User: The target is a glyoxalase-like domain protein from Alphaproteobacteria: METPKTPLVKTLMSKSFQCSAVYPTLAVPNVLDTCNWYVDHLGFTIRFVWGEPPTHGAVLLDKACVHFWQGEPQLGANWLYFDVNDLDVVYARATTSRVNITRAPETYPWGMREFNAVDLNGYNIRFGQHMGSDG

The starting binder is a 120-residue nanobody: QVQLQESGGGLVQAGGSLRLSCAASGSTSDIVIMGWYRQAPGKEREFVAGIPEFGFPLYADSVKGRFTISRDNDTVYLQMNSLKPEDTAVYYCAANTNGVVTSRDDMEYWGQGTQVTVSS

Predicted structure:
Amino acid sequence: METPKTPLVKTLMSKSFQCSAVYPTLAVPNVLDTCNWYVDHLGFTIRFVWGEPPTHGAVLLDKACVHFWQGEPQLGANWLYFDVNDLDVVYARATTSRVNITRAPETYPWGMREFNAVDLNGYNIRFGQHMGSDG
Amino acid sequence: QVQLQESGGGLVQAGGSLRLSCAASGSTSDIVIMGWYRQAPGKEREFVAGIPEFGFPLYADSVKGRFTISRDNDTVYLQMNSLKPEDTAVYYCAANTNGVVTSRDDMEYWGQGTQVTVSS
Repeated sequence: METPKTPLVKTLMSKSFQCSAVYPTLAVPNVLDTCNWYVDHLGFTIRFVWGEPPTHGAVLLDKACVHFWQGEPQLGANWLYFDVNDLDVVYARATTSRVNITRAPETYPWGMREFNAVDLNGYNIRFGQHMGSDG
Repeated sequence: QVQLQESGGGLVQAGGSLRLSCAASGSTSDIVIMGWYRQAPGKEREFVAGIPEFGFPLYADSVKGRFTISRDNDTVYLQMNSLKPEDTAVYYCAANTNGVVTSRDDMEYWGQGTQVTVSS
């Protein structure tokens, strides 16, 4: 008694597109105030602010881009992690601007130096620097 | 200097569709936000749709679900479906280079407009 054989091999699909970026989007009660906070306290620049009153905006730090839309903050255990080449410079600006630092800079044995902060709206942000394989 | 040129306007029956195009020329690498405004006779120019270089489009409530804005670098498009006589207006393309647009007064560059007429 023979049963028909069904092909069981699935062809793996190659990726036929490129993904150029991901932009985390945070709900914030005031888009312009939030953008200005990142500019003034952490050295970001405004990418855009849009609406009357603004309902959407974005800030840049080099290639890192964070979007905001108007709404109630969705606070939780999530973090924005910024990989930087000189943590102590970022920390000095944050301290001078009286940013809420929740964990001071610490260098771990595996080569990462990090500090934690909270933004204007209560969102957790972390900056980290890779200290190199020699160090 | 940015120059904007609209095309695609015309006469259409209610329920029909039109697609507007706006080509930017000149110092176009500085453009952050492009959008469409419209002005009916006897009314002030009003926002229709806009799109930042990176980000999601924004629509006036009166056109949500019927109009779609899209952008390909220096060209912005407005696909207008399910047109109503109330959509009759001159449609203007607009652009902003500093990225902060909280009213139409923040749009720095304007096209000359294209007439859209929707007959019942």

How does it sit on the target?

Reply: It has no reliable predicted placement. All structures and binding effects here are computed, not measured. Residues are numbered sequentially along each chain, without an antibody numbering scheme, and mutations are always in the binder.

User: True or false: F56L+P57I+L58G strengthens binding to the target.

Reply: False; predicted binding is essentially unchanged. Replacing this CDR2 stretch leaves the nanobody without a clear placement, so there are no contacts to compare. The starting design remains the running best.

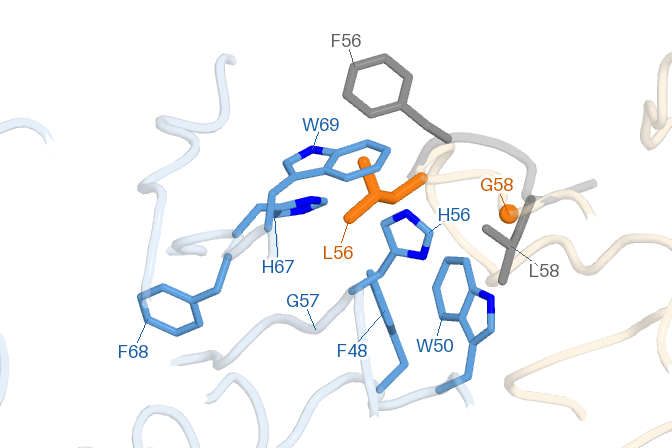
F56L and L58G are shown near target Phe48, Trp50, His56 and Trp69, with old side chains gray, new ones orange and target residues blue. The close-ups each come from a single predicted structure, whose polar contacts are dashed; only those that persist from model to model count as bonds in the text.

User: How should G50I rank against the running best?

Reply: About level, in the prediction. A branched hydrophobic side chain at this CDR2 position still yields no settled binding mode, and the mutation is dropped.

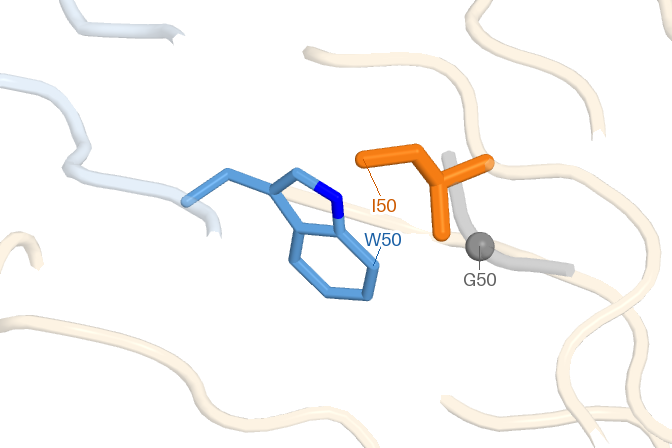
G50I is shown with target Trp50.

User: Could N98P+R104Y weaken the interaction?

Reply: Unlikely; it is predicted to strengthen it greatly. A defined interface appears, with CDR3 along a target strand. Binder Pro98 rests against target Arg47, while binder Tyr104 lies against target Trp50, Gly51 and Glu52 and makes a backbone hydrogen bond with that glutamate. Proline may stiffen the loop and tyrosine offers a broad packing surface, but their effects cannot be separated. Both are carried forward.

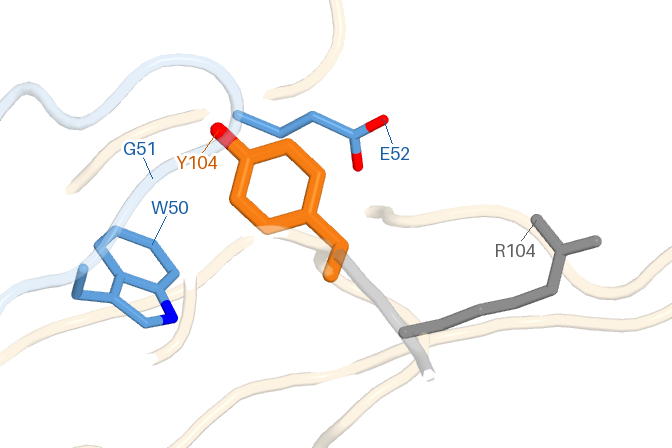
R104Y is shown with target Trp50, Gly51 and Glu52.

User: Is the E53M variant a weaker or stronger partner?

Reply: Much weaker, by prediction. In CDR2, binder Glu53 forms a salt bridge with target Arg47 and touches target Phe48. Methionine cannot pair with the positive charge, which probably explains why the variant no longer docks reliably.

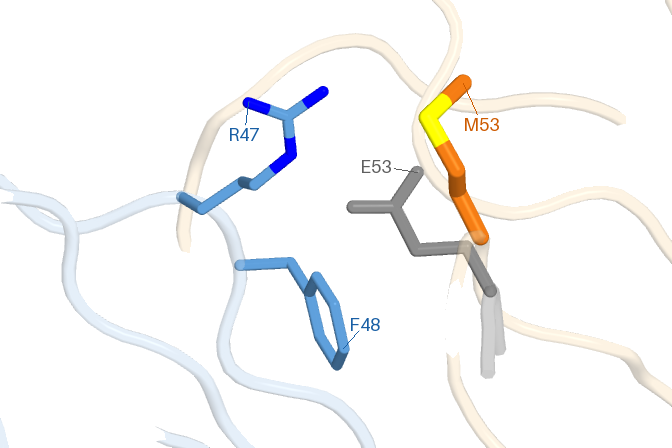
E53M is shown with target Arg47 and Phe48.

User: True or false: E53M+Y104L strengthens binding.

Reply: False; predicted binding gets far weaker. The salt bridge goes again, along with the binder ring that lies against target Trp50, Gly51 and Glu52, and the placement becomes uncertain. Since E53M alone is so damaging, this step says little about leucine.

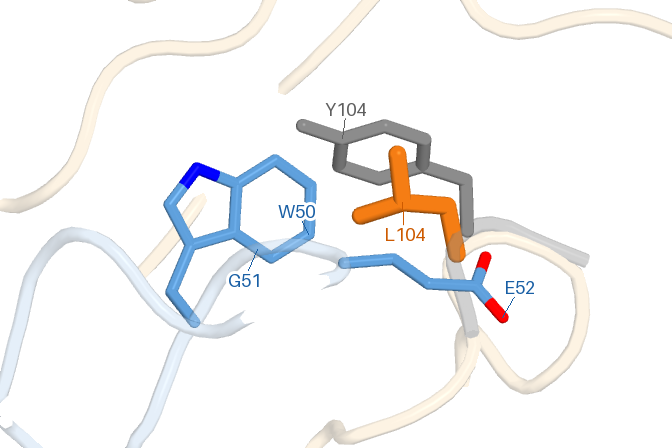
Y104L is shown with target Trp50, Gly51 and Glu52.

User: Where does D30K+P98Y+V101D rank against the running best?

Reply: Far below it in the prediction, with no dependable pose. Beforehand, CDR1 Asp30 only grazes target Arg47, and binder Pro98 leans on it. Binder Val101 pairs its backbone with target Val49 and Gly51 and sits against target Trp50. Putting a charge in that hydrophobic spot is a plausible cost, though any of the mutations could contribute.

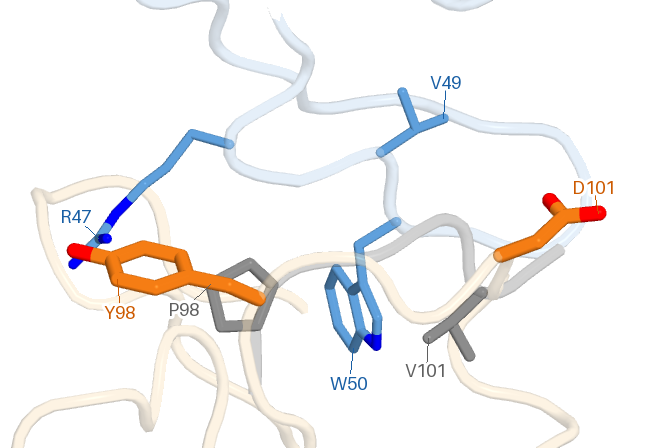
V101D and P98Y are laid onto the earlier design's pose, beside target Arg47, Val49 and Trp50.

User: Could F56V+S103A weaken the interaction?

Reply: Yes, it is expected to. Binder Val56 keeps phenylalanine's contact with target Trp69 but loses the backbone hydrogen bond to target His56, and binder Phe54 comes away from target His67. In CDR3, Ala103 meets target Glu52 more closely than serine does. The smaller side chain at 56 may support CDR2 less well.

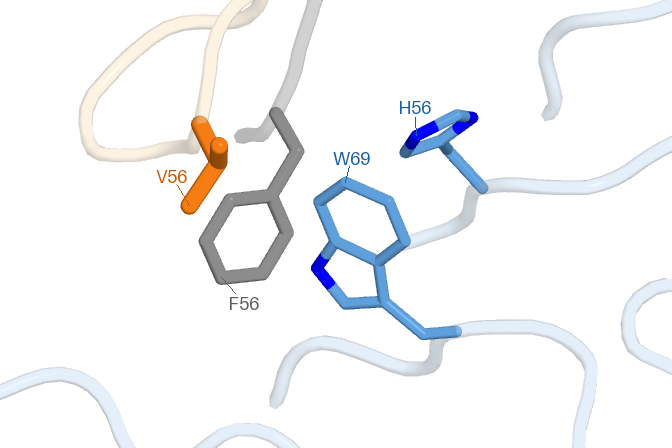
F56V is shown with target His56 and Trp69.

User: Does G50L make a weaker or stronger partner?

Reply: A far weaker one, the prediction suggests. Binder Gly50 just brushes target Trp50, and with leucine there is no trustworthy placement. Glycine may be leaving room that the tryptophan ring needs.

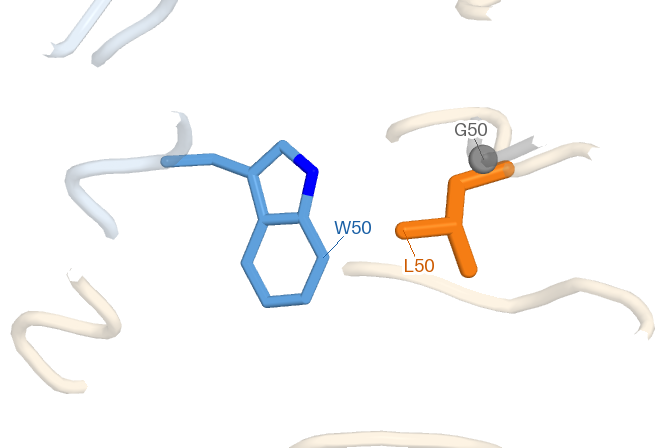
G50L is shown with target Trp50.

User: True or false: G99I strengthens binding.

Reply: False; computed binding gets much weaker. CDR3 Gly99 hydrogen-bonds backbone to backbone with target Arg47 and Val49. Isoleucine keeps only the Val49 pairing, and a new contact between binder Leu58 and target His56 does not compensate. A branched residue may resist the backbone shape this pairing requires.

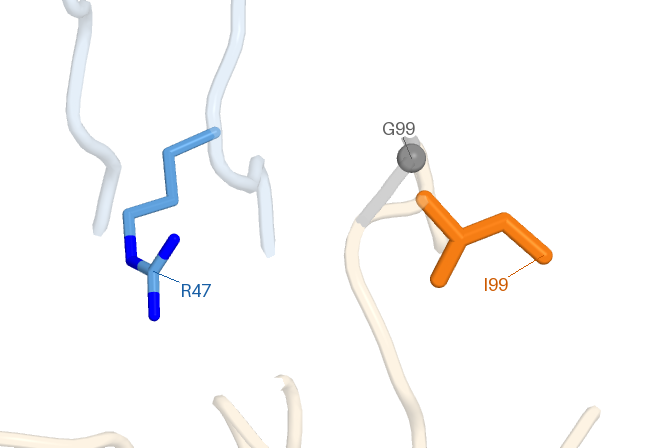
G99I is shown with target Arg47.

User: How should G55E+F56Y+S103H be ranked?

Reply: Level with the running best in predicted binding, so it is not kept. Where binder Gly55 skims target His56, Glu55 packs against it and hydrogen-bonds to target His67 and Trp69. Binder His103, Leu58 and Val100 gain packing with target Glu52, His56 and Leu32, respectively. However, binder Tyr56, though still against target Trp69, lacks the backbone bond to target His56, and binder Pro52 leaves that histidine too. Gains and losses may cancel.

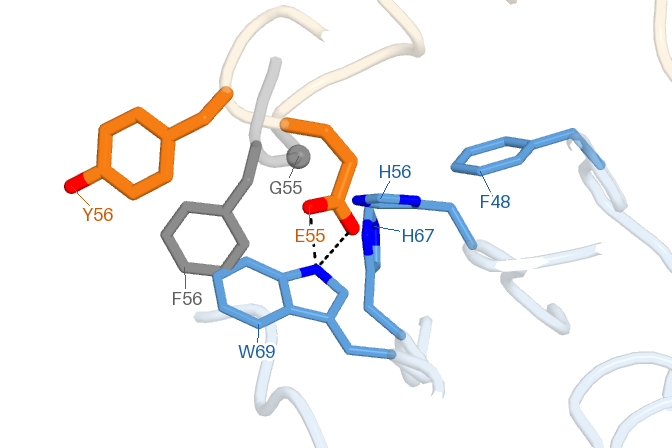
G55E and F56Y are shown with target Phe48, His56, His67 and Trp69.

User: Could F54G+G55S+V100I weaken the interaction?

Reply: Unlikely; it is predicted to strengthen it, and becomes the running best. The contacts do not explain why. Binder Gly54 only grazes target Tyr23 and His67, where phenylalanine packs, and binder Ser55 adds faint contacts with target Phe48 and His67. CDR3 Ile100 keeps target Val49 but loses target Ile46, while binder Ile33 leaves target Phe48.

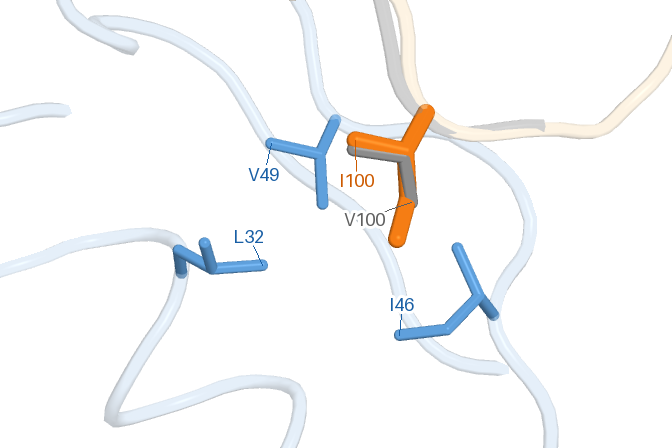
V100I is shown with target Leu32, Ile46 and Val49.

User: Is E53L+Y104H a weaker or stronger partner?

Reply: Weaker, as modelled. Binder Leu53 trades the salt bridge for glancing contacts with target Arg47, Phe48 and His67. Binder His104 keeps target Gly51 and the backbone bond to target Glu52, but no longer packs against that glutamate or target Trp50. Binder Val32 also loses target Arg47, although binder Ile33 regains target Phe48. Either mutation could be responsible.

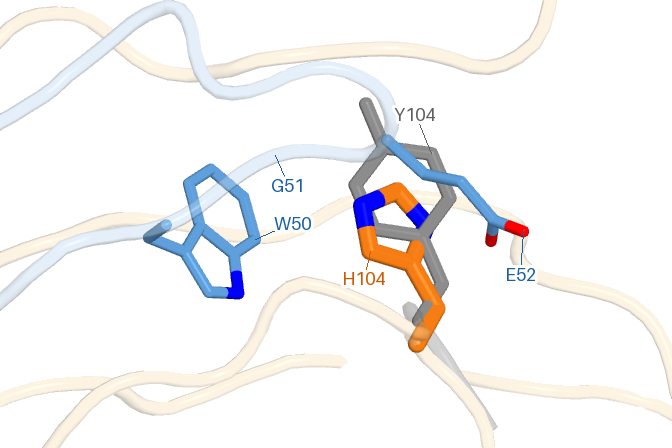
Y104H is shown with target Trp50, Gly51 and Glu52.

User: True or false: I33L+G54P+L58P strengthens binding.

Reply: False; predicted binding gets weaker. CDR1 Leu33 keeps target Trp50 and adds target Phe48, while binder Pro54, Ile100 and Met107 gain packing with target Tyr23, Ile46 and Trp50, respectively. Binder Pro58 retains target His56 but gives up Trp50. The prolines may constrain CDR2 unfavorably, outweighing the added contacts.

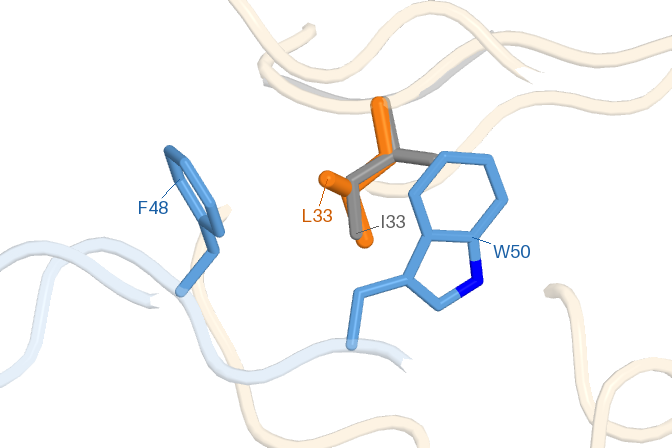
I33L is shown with target Phe48 and Trp50.

User: How does F56Y+D105L rank against the running best?

Reply: Above it in the prediction, and both mutations are kept. Binder Tyr56 preserves the contact with target Trp69 and the backbone bond to target His56, and now packs against that histidine as well. CDR3 position 105 has no lasting target contact as aspartate or leucine. Tyrosine is the visible explanation, but an indirect effect of removing the charge remains possible.

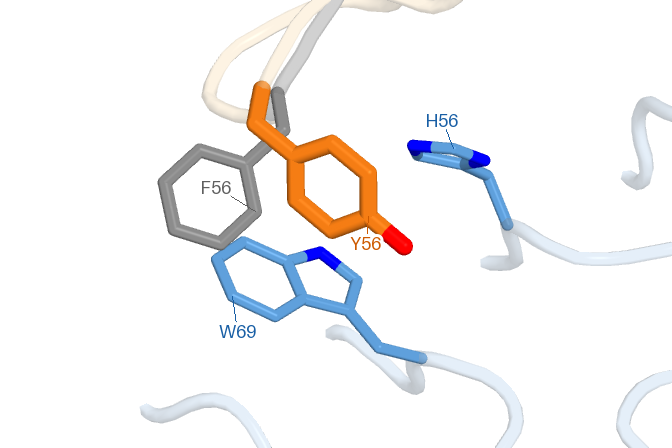
F56Y is shown with target His56 and Trp69.

User: Could G50E+L58I weaken the interaction?

Reply: Yes, it is predicted to weaken it sharply. Binder Gly50 lightly touches target Trp50 and binder Leu58 rests against it, whereas the variant finds no clear pose. As with G50L, crowding the tryptophan is a reasonable suspicion, here with a charge added, though L58I may contribute.

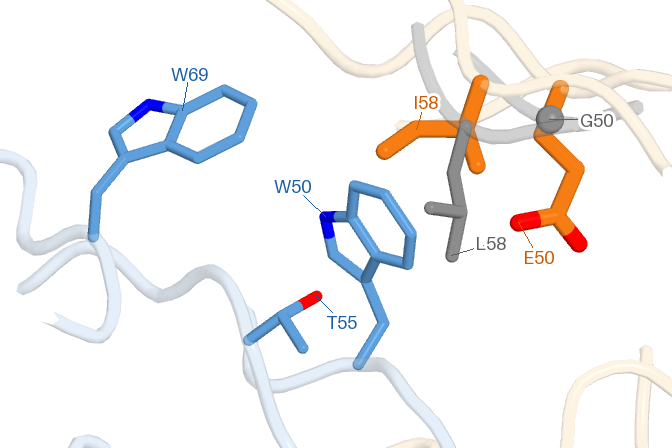
L58I and G50E are shown with target Trp50, Thr55 and Trp69.

User: Is the L58N variant a weaker or stronger partner?

Reply: Stronger, by prediction, and it becomes the running best. Binder Asn58 replaces leucine's packing against target Trp50 with a hydrogen bond, plausibly because its amide suits the ring's NH group. Binder Ile33 also gains contact with target Phe48, and binder Met107 with target Trp50.

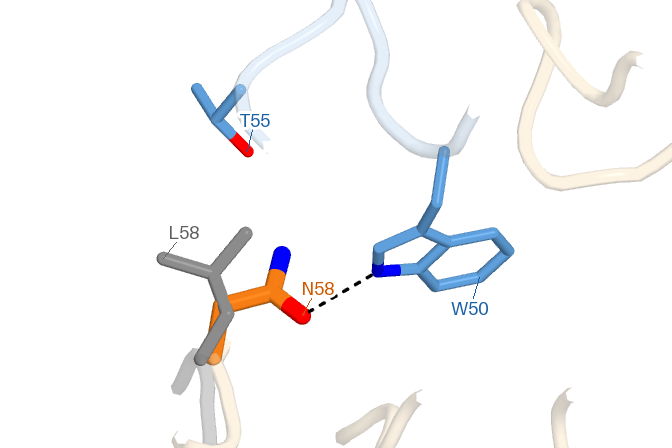
L58N is shown with target Trp50 and Thr55.

User: Which design comes out best overall?

Reply: The one carrying F54G+G55S+F56Y+L58N+N98P+V100I+R104Y+D105L. It has a confidently modelled interface and is predicted to bind far better than the start.

Its sequence is: QVQLQESGGGLVQAGGSLRLSCAASGSTSDIVIMGWYRQAPGKEREFVAGIPEGSYPNYADSVKGRFTISRDNDTVYLQMNSLKPEDTAVYYCAANTPGIVTSYLDMEYWGQGTQVTVSS

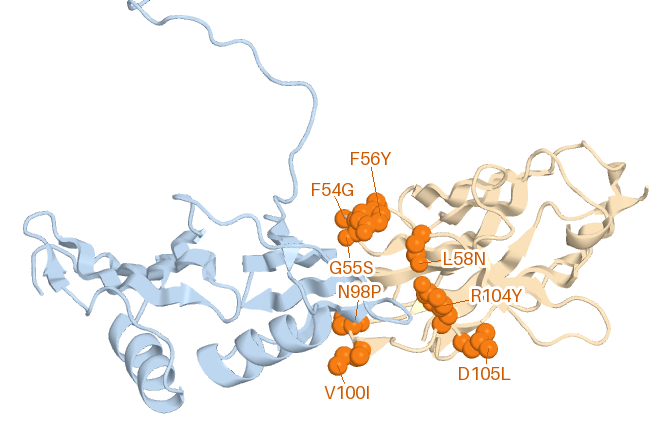
The final complex is shown with the target pale blue, the binder pale orange and side chains that differ from the start as orange spheres.

User: What does this target want from a binder?

Reply: The predictions favor a CDR3 that pairs its backbone with the target from Arg47 to Gly51. That means glycine at binder position 99, hydrophobic residues at 100 and 101, and tyrosine at 104 against target Trp50 through Glu52. Binder Pro98 arrives with that tyrosine, so its own share is unresolved.

They also favor surrounding target Trp50 with binder Ile33, framework Phe47, Pro52, Val101, Tyr104 and Met107, with Asn58 supplying a hydrogen bond and Gly50 apparently leaving room. In CDR2, glutamate at 53 suits target Arg47, and an aromatic ring at 56 suits target Trp69.

They argue against bulk at binder positions 50 and 99, and against losing the negative charge at 53. Less certainly, since these come in combined steps, they disfavor a charge at 101, a small side chain at 56 and prolines at 54 and 58. Extra contacts alone do not guarantee better predicted binding.